# A minibinder against a YCII-related protein from Cellulomonas

The target was a YCII-related domain-containing protein from Cellulomonas.

Target sequence: MTEYMVMLHRVDEHEEALPPEALARSWEAHLAFRAYCDAQGWSVRSQAALRPSRRSRSVRPSGDGFTVTDGPYAETAEQLGGFYLVTTDDLDALTDAVGPMLVNGGTVEIRPTVTYVDGRPVPEDPSLVGHAS

Starting binder sequence: MDDEEKKELAFRFMNVMQELLQMSPGNGEELRDEVEEKVKTQLGLEDLGFSEEEVERLIDLFVEFHLAYKSGDLEKAMRVFREIKDALMKR

Co-folded model of the target and the binder:
């Protein structure tokens, strides 16, 4: 079993322009995804929908201190809009299961999290990476 | 409700639904009390003009959803989910 972060990326302006009925279809698709995970015995440890990226605050190293900026990270069109933390032993099935959540466009990114045992990170199993990076 | 209020309610609704999915299989009275607490504290329905009767009906529907979902009747669970969605969005 490996835990994955399932990240939903979307253009904030497109999301904000959706009529309520399209947003409701997205709700249904997300609930169906969660129900599918539960039916497979895949634990969902956490999930959240995020506010638009204009509500973000970023902190970066800058010289000998830090720079703080508010608002969207202007260098990318898609921004993180939500996530799930899903534990599964079947990445291919998880990959197939996320598609319906893209009913209004966007991109899903699935990335394994680091596993810790006794406070130390466990090395990633090479078989779960697929191809050599 | 205007479109902005509906979209805010949609975010709150999704978070409540996901919390309900994580709850243990409930018993009747304790389940309803916990659902009522989540609905009343997290959705802000009074601030959006929902009546006490509408809120009580929604609490009952959320309970029905949870029971159907946890019993494995996913078709019924999704049907009840749509009924909740419609009740929230018709305003």
């Amino acid at each position: 079993m490996t835990e994955y972060m399932v990240m939903l990326h979307r253009v904030d302006e497109h999301e904000e322009a959706l009529p309520p009925e399209a947003l409701a279809r997205s709700w249904e698709a997300h609930l169906a995804f969660r129900a599918y995970c539960d039916a497979q015995g895949w634990s969902v440890r956490s999930q959240a929908a995020l506010r638009p990226s204009r509500r973000s605050r970023s902190v970066r190293p800058s010289g000998d201190g830090f720079t703080v900026t508010d608002g969207p990270y202007a260098e990318t069109a898609e921004q993180l809009g939500g996530f799930y933390l899903v534990t599964t032993d079947d990445l291919d099935a998880l990959t197939d299961a996320v598609g319906p959540m893209l009913v209004n466009g966007g991109t899903v990114e699935i990335r394994p999290t680091v596993t810790y045992v006794d406070g130390r990170p466990v090395p990633e199993d090479p078989s779960l990476v697929g191809h050599a990076s | 409700m205007d479109d902005e209020e509906k979209k805010e309610l949609a975010f709150r609704f999704m978070n409540v639904m996901q919390e309900l999915l994580q709850m243990s299989p409930g018993n009747g009275e304790e389940l309803r009390d916990e659902v009522e607490e989540k609905v009343k504290t997290q959705l802000g329905l009074e601030d959006l003009g929902f009546s006490e009767e509408e809120v009580e009906r929604l609490i009952d529907l959320f309970v029905e959803f949870h029971l159907a979902y946890k019993s494995g009747d996913l078709e019924k669970a999704m049907r009840v989910f749509r009924e909740i969605k419609d009740a929230l969005m018709k305003r």

All structures and outcomes were computed rather than measured, with each effect judged by comparing predicted interfaces.

## Mutant 1

Glu8Pro/Arg82Ser/Met89His sent computed binding sharply down from that of the starting design, and the complex could no longer be modelled reliably. The binder's Glu8 and Arg82 had formed salt bridges with target Arg51 and Glu28, while its Met89 had rested against target Trp27. Both charged partners were removed, and proline, which lacks a backbone hydrogen-bond donor, may also have distorted the binder's first helix.

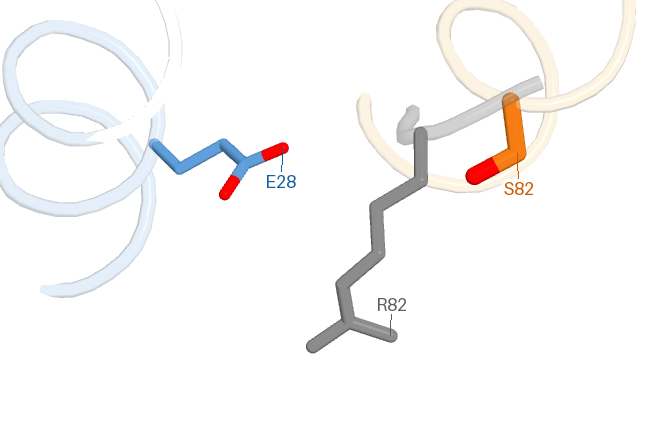
Arg82Ser near target Glu28, with the old side chain in gray, the new one in orange and the target in blue. Dashes in these pictures mark polar contacts in a single prediction; the discussion ignores those that don't recur across predictions.

## Mutant 2

Computed binding went down with Tyr69Trp/Phe81His/Arg82Thr. Tyr69, on the binder's third helix, had lain against target Ala35 and Asp38 and hydrogen-bonded to the latter. On the fourth helix, Phe81 had covered target Trp27, Glu28 and Leu31, and Arg82 had paired with Glu28. With no dependable model of the mutant, the loss could not be assigned to any one substitution.

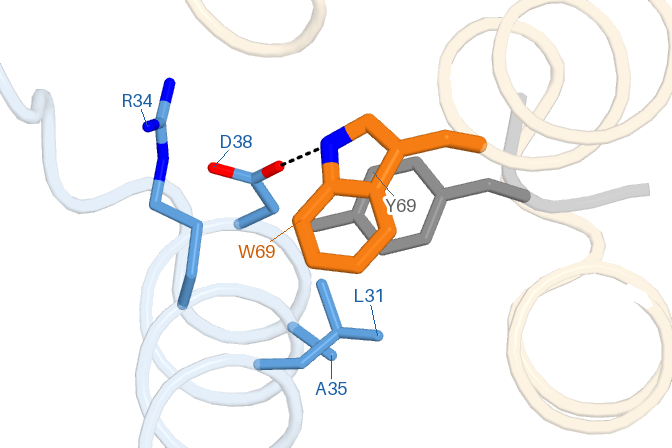
Tyr69Trp beside target Leu31, Arg34, Ala35 and Asp38.

## Mutant 3

Lys7Met/Phe11Gln/Tyr69Ile brought computed binding down steeply and left the binder's placement uncertain. Its Lys7 had hydrogen-bonded to the backbone of target Glu16 and Leu18, and its Phe11 had touched target Ala49. Methionine and isoleucine have no side-chain donors to replace those of Lys7 and Tyr69, and glutamine offers less nonpolar surface than phenylalanine, so all three sites may have suffered.

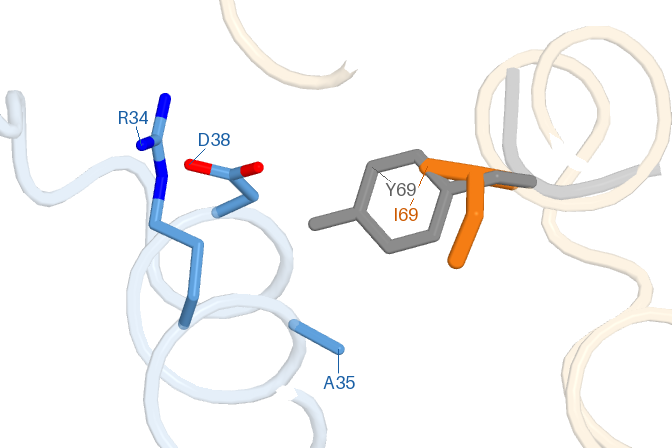
Tyr69Ile, laid onto the earlier design's pose, with target Arg34, Ala35 and Asp38.

## Mutant 4

With Lys6His/Phe11Ile/Phe13Ile, computed binding went down. These three residues of the binder's first helix had contacted target Pro20, Ala49 and Trp27, respectively. Isoleucine is hydrophobic but shorter than phenylalanine and branched near the backbone, so it may have filled the same spaces poorly. The mutant's model was too uncertain to confirm this.

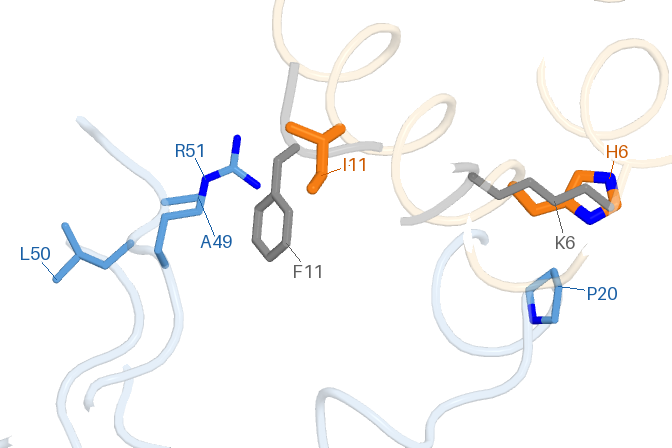
Phe11Ile and Lys6His with target Pro20, Ala49, Leu50 and Arg51.

## Mutant 5

The single substitution Tyr69Phe lowered computed binding, and no trustworthy arrangement of the complex emerged. The ring was retained and only the hydroxyl removed, which pointed to the hydrogen bond with target Asp38 as a useful anchor. A carboxylate is a strong acceptor, and phenylalanine has no donor to offer it.

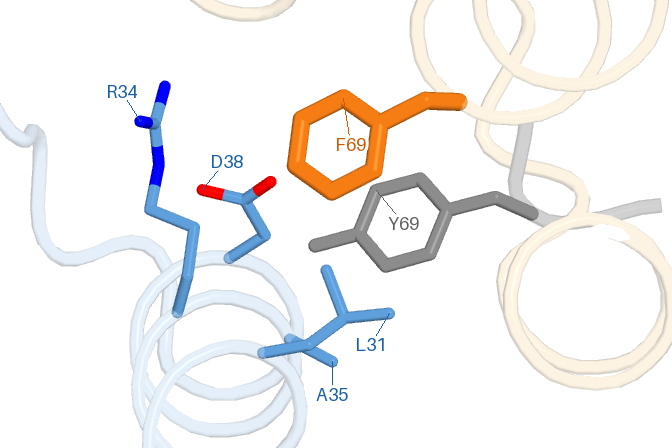
Tyr69Phe beside target Leu31, Arg34, Ala35 and Asp38.

## Mutant 6

Lys7Glu/Phe13Val/Met78Tyr also took computed binding down, without yielding a reliable model. Glutamate could not donate the hydrogen bonds that Lys7 had made to the target backbone, and it brought negative charge toward target Glu15 and Glu16. Valine reduced the surface available to target Trp27, while a rigid ring replaced the flexible Met78 against target Glu28 and Leu31. Any of these could have contributed.

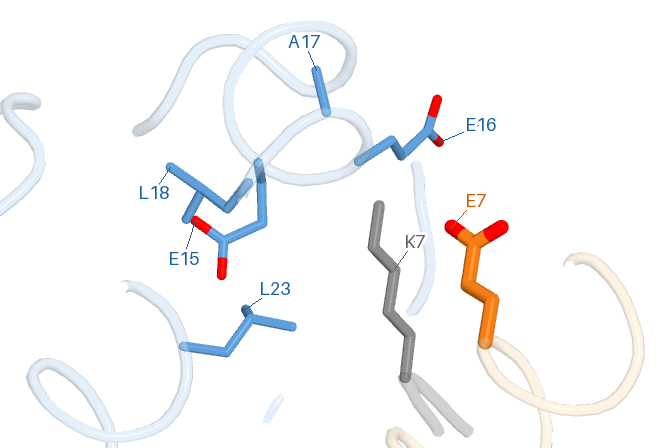
Lys7Glu near target Glu15, Glu16, Ala17, Leu18 and Leu23.

## Mutant 7

Phe81His on its own left computed binding essentially unchanged, and the starting sequence remained the best design so far. Of the three target residues that Phe81 had covered, histidine kept only Leu31. The binder's Met78 lost target Glu28, while its Met14 gained target Ala49. A smaller, more polar ring was apparently tolerated here, suggesting that the decline in mutant 2 involved its other substitutions.

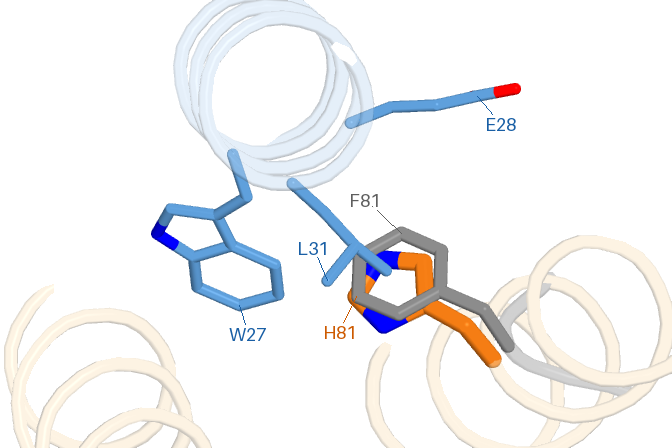
Phe81His with target Trp27, Glu28 and Leu31.

## Mutant 8

Computed binding went up with Phe11Tyr/Gln18Met, which became the best design so far. Whereas the binder's Phe11 had touched Ala49 on a target strand, Tyr11 lay against Leu23 and Trp27 on a target helix. Met18 kept the contact with target Gln47 that glutamine had made, now through a nonpolar side chain. Better burial of hydrophobic surface was a plausible cause, though the two substitutions were not tested separately.

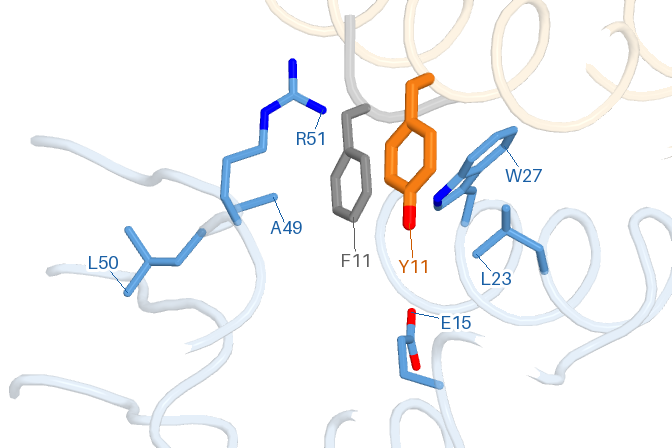
Phe11Tyr among target Glu15, Leu23, Trp27, Ala49, Leu50 and Arg51.

## Mutant 9

Lys7His/Ala10Ser/Gln22Asp raised computed binding over mutant 8 and was carried forward. The binder's Gln22 had made no lasting contact, but Asp22 formed a salt bridge with target Arg34 and a hydrogen bond with target Gln47. Ser10 hydrogen-bonded to target Trp27, whose indole NH can donate to a hydroxyl, where alanine had only touched it.

His7 settled against target Leu23, giving up lysine's backbone hydrogen bonds and its contact with target Pro20. The binder's Glu8 also regained its salt bridge with target Arg51. Together, the new interactions seemed to outweigh the losses.

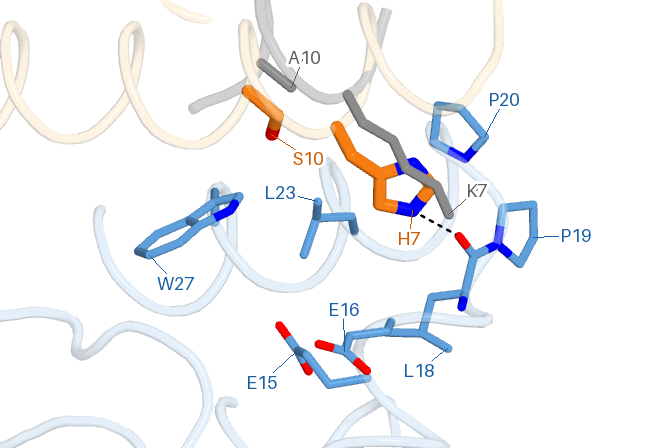
Lys7His and Ala10Ser with target Glu15, Glu16, Leu18, Pro19, Pro20, Leu23 and Trp27.

## Mutant 10

Relative to mutant 9, Ser10Asp/Met18Glu/Leu74Met moved computed binding down. Asp10 kept the hydrogen bond to target Trp27 but sat close to the like charge of target Glu15. Met74 only grazed target Ala35, against which leucine had packed. Glu18 still touched target Gln47 and added a salt bridge with target Arg34, yet this did not rescue the mutant, perhaps because of repulsion and the cost of stripping water from new charges.

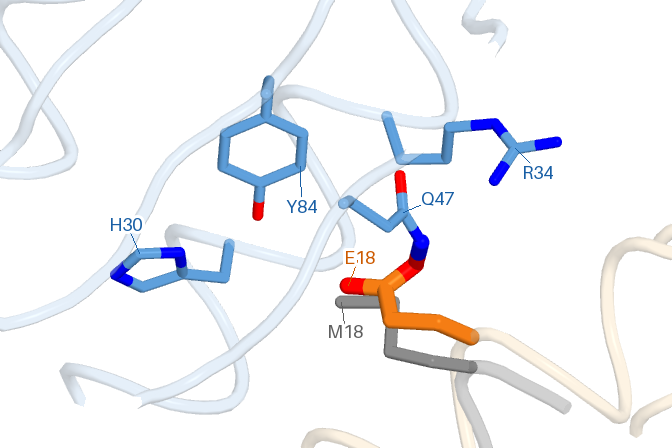
Met18Glu with target His30, Arg34, Gln47 and Tyr84.

## Mutant 11

A large drop in computed binding followed Asp22Leu/Tyr69His/Phe81Tyr, and the complex had no dependable structure. Leucine could reproduce neither of Asp22's polar links to target Arg34 and Gln47. Histidine may have been too short to reach target Asp38 as Tyr69 had, and Tyr81 added a hydroxyl to a ring that had lain against target Trp27, Glu28 and Leu31. Disturbing two polar anchors at once was a likely explanation.

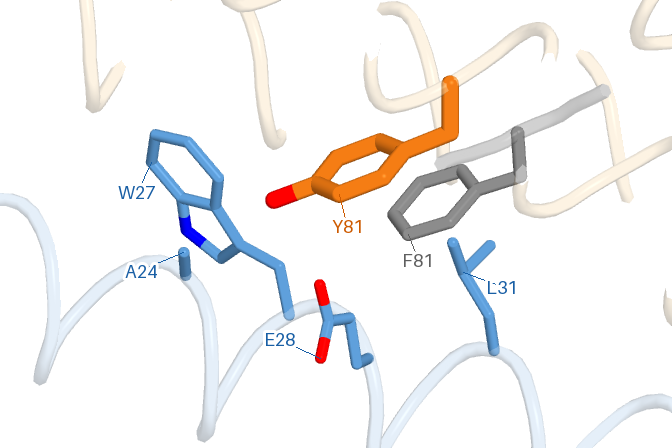
Phe81Tyr near target Ala24, Trp27, Glu28 and Leu31.

## Mutant 12

Leu21Ile alone pushed computed binding up from mutant 9, making this the best design so far. Leucine, on the binder's first helix, had contacted target Leu31 and Arg34, whereas isoleucine kept only Arg34. Target Leu31 meanwhile gained the binder's Met14 and lost its Phe65. The shifted branch may have let neighbouring side chains fit better, but the contacts alone did not explain the gain.

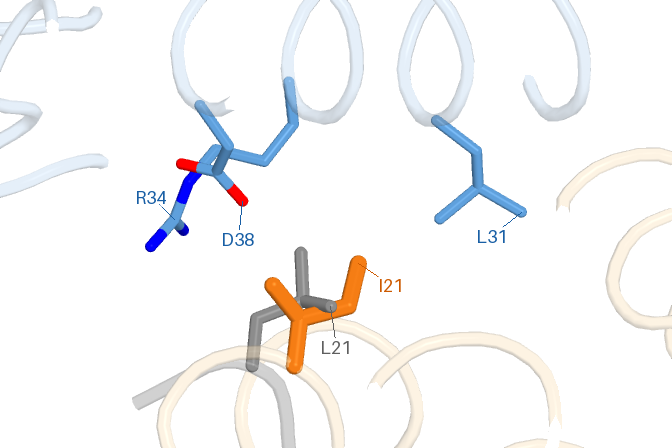
Leu21Ile with target Leu31, Arg34 and Asp38.

## Mutant 13

Computed binding rose again with Asp3Phe/Phe13Asn/Arg82Gly, and all three substitutions were kept. The binder's Asp3 had no persistent partner in mutant 12, while Phe3 spread over target Ala17, Leu18 and Pro19, where a helix runs into a loop. Asn13 abandoned the contact with target Trp27, and Gly82 gave up the salt bridge with target Glu28, so neither interaction appeared essential.

Elsewhere, the binder's Tyr11 gained a hydrogen bond to target Glu15 and contact with target Leu23, and its Met18 reached target Tyr84. Its Lys85 and Met89 left target Trp27. The benefit may have come from this wider resettling as well as from the new ring.

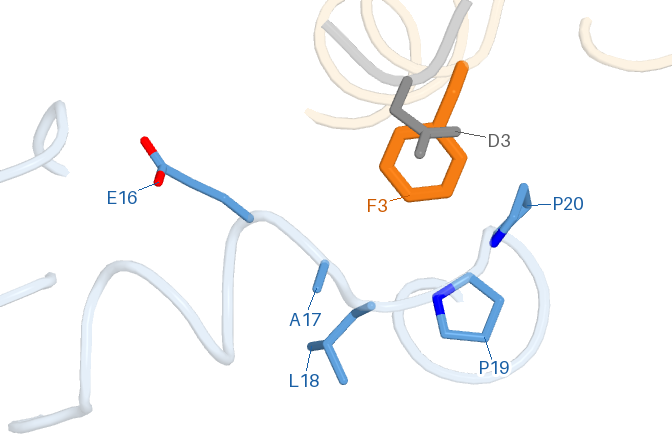
Asp3Phe beside target Glu16, Ala17, Leu18, Pro19 and Pro20.

## Mutant 14

Val63Ser/Phe65Leu, both in the binder's third helix, drove computed binding far below that of mutant 13. Leu65 scarcely reached target Leu31, which phenylalanine had contacted, and position 63 had no regular target partner before or after. The binder's Ile21 and Tyr69 picked up Leu31, but its Met14 lost that contact and its Tyr11 lost target Leu23 and Ala49. The smaller side chains may have weakened the packing that held the binder's helices in position.

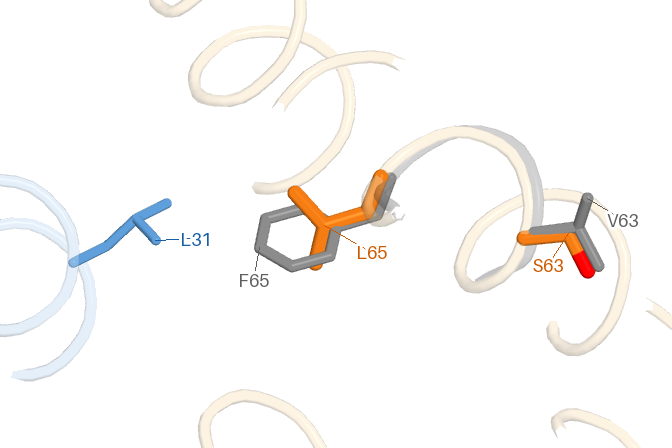
Phe65Leu and Val63Ser, shown with target Leu31.

## Mutant 15

Tyr11Met/Met78Gln/Phe81Gln turned computed binding downward. The binder's Tyr11 had hydrogen-bonded to target Glu15 and packed against Leu23, Trp27 and Ala49, but methionine merely brushed Glu15 and Leu23. Gln78 made only faint contacts where Met78 had met target Glu28 and Leu31, and Gln81 retained only target Trp27. Losing the tyrosine while making the fourth helix more polar probably left the target's hydrophobic patch poorly covered.

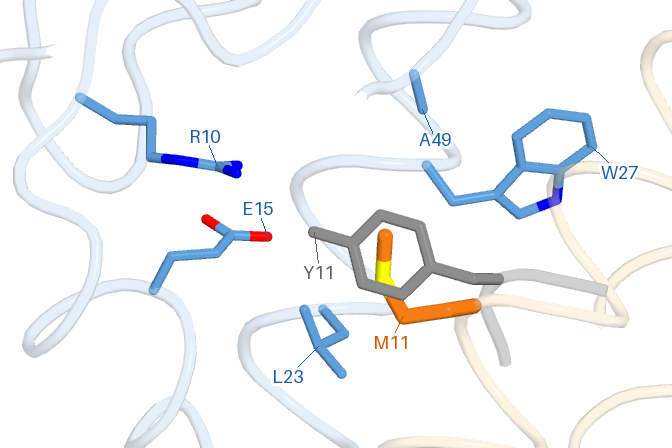
Tyr11Met among target Arg10, Glu15, Leu23, Trp27 and Ala49.

## Mutant 16

Computed binding held about level with Phe3Asp/Leu74Val, so mutant 13 stayed the best design so far. Restoring aspartate at binder position 3 erased the contacts with target Ala17, Leu18 and Pro19, and the binder's Asp22 lost its hydrogen bond to target Gln47. Valine touched target Ala35 as leucine had. Unless valine masked a loss, Phe3 contributed less than its contacts suggested.

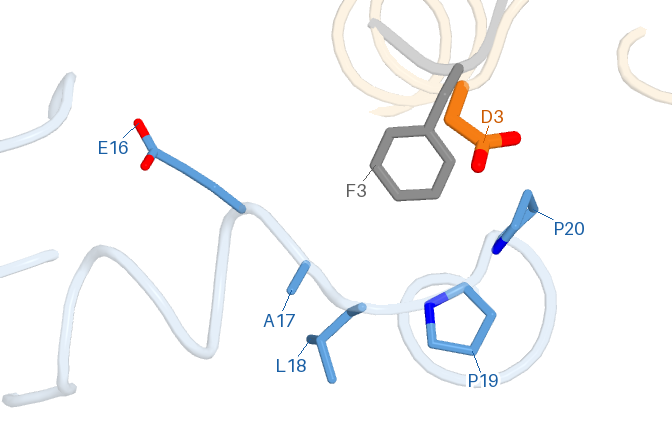
Phe3Asp beside target Glu16, Ala17, Leu18, Pro19 and Pro20.

## Mutant 17

After His7Gln/Met14Phe, computed binding went down. The binder's His7 had hydrogen-bonded to the backbone of target Glu15, and Gln7 extended this to Glu16 and Leu18. Phe14 touched target Trp27, His30 and Leu31, just as methionine had. However, the binder's Met18 shifted from target His30 and Tyr84 toward Leu31. The rigid ring may have displaced its neighbour, although the contacts gave no clear account of the decline.

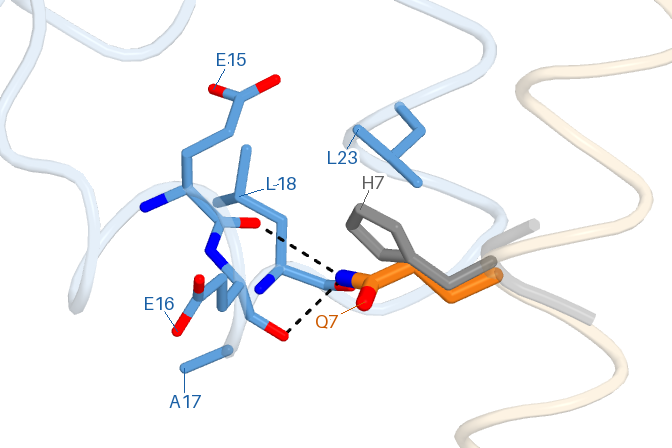
His7Gln near target Glu15, Glu16, Ala17, Leu18 and Leu23.

## What the target wanted from a binder

The best design overall was mutant 13, which accumulated the substitutions of mutants 8, 9, 12 and 13. Its interface was predicted with confidence, and its computed binding was far above that of the starting design.

Final binder sequence: MDFEEKHELSYRNMNVMMELIDMSPGNGEELRDEVEEKVKTQLGLEDLGFSEEEVERLIDLFVEFHLAYKSGDLEKAMRVFGEIKDALMKR

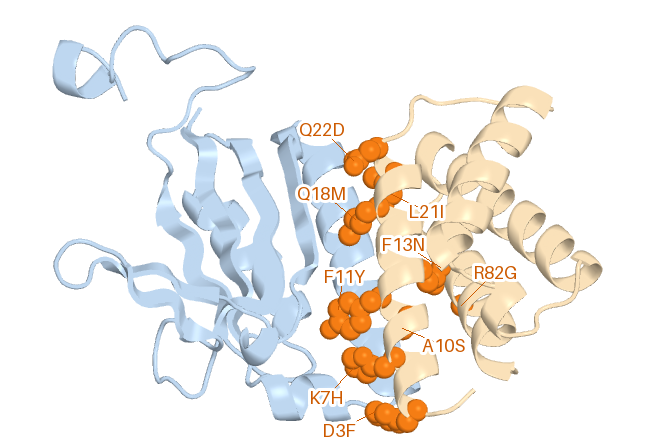
The final complex, with the target in pale blue, the binder in pale orange and the side chains that differ from the start as orange spheres.

The predictions favored hydrophobic cover for the target's helical face around Leu23, Trp27 and Leu31. The binder supplied it through aromatic rings at positions 11 and 65, flexible methionines at 14 and 78, and phenylalanine at 81, where histidine was also tolerated. Met18 extended this surface to target Gln47 and Tyr84, and isoleucine was preferred to leucine at binder position 21.

Around that patch, the predictions favored matched polar partners: binder Tyr69 for target Asp38, Tyr11 for Glu15, Ser10 for Trp27, Asp22 for Arg34 and Gln47, Glu8 for Arg51, and His7 for the backbone at Glu15. Only the Tyr69 hydroxyl was tested in isolation. Binder positions 3, 13 and 82 appeared less demanding.

The clearest change to avoid was replacing the binder's Tyr69, since computed binding fell in every mutant that did so. Evidence from combined substitutions also argued against proline in the first helix, acidic residues near target Glu15 and Glu16, nonaromatic residues at binder position 11, and shrinking the side chains at 63 and 65. Extra hydrogen bonds or salt bridges did not ensure higher computed binding when the surrounding fit was disturbed.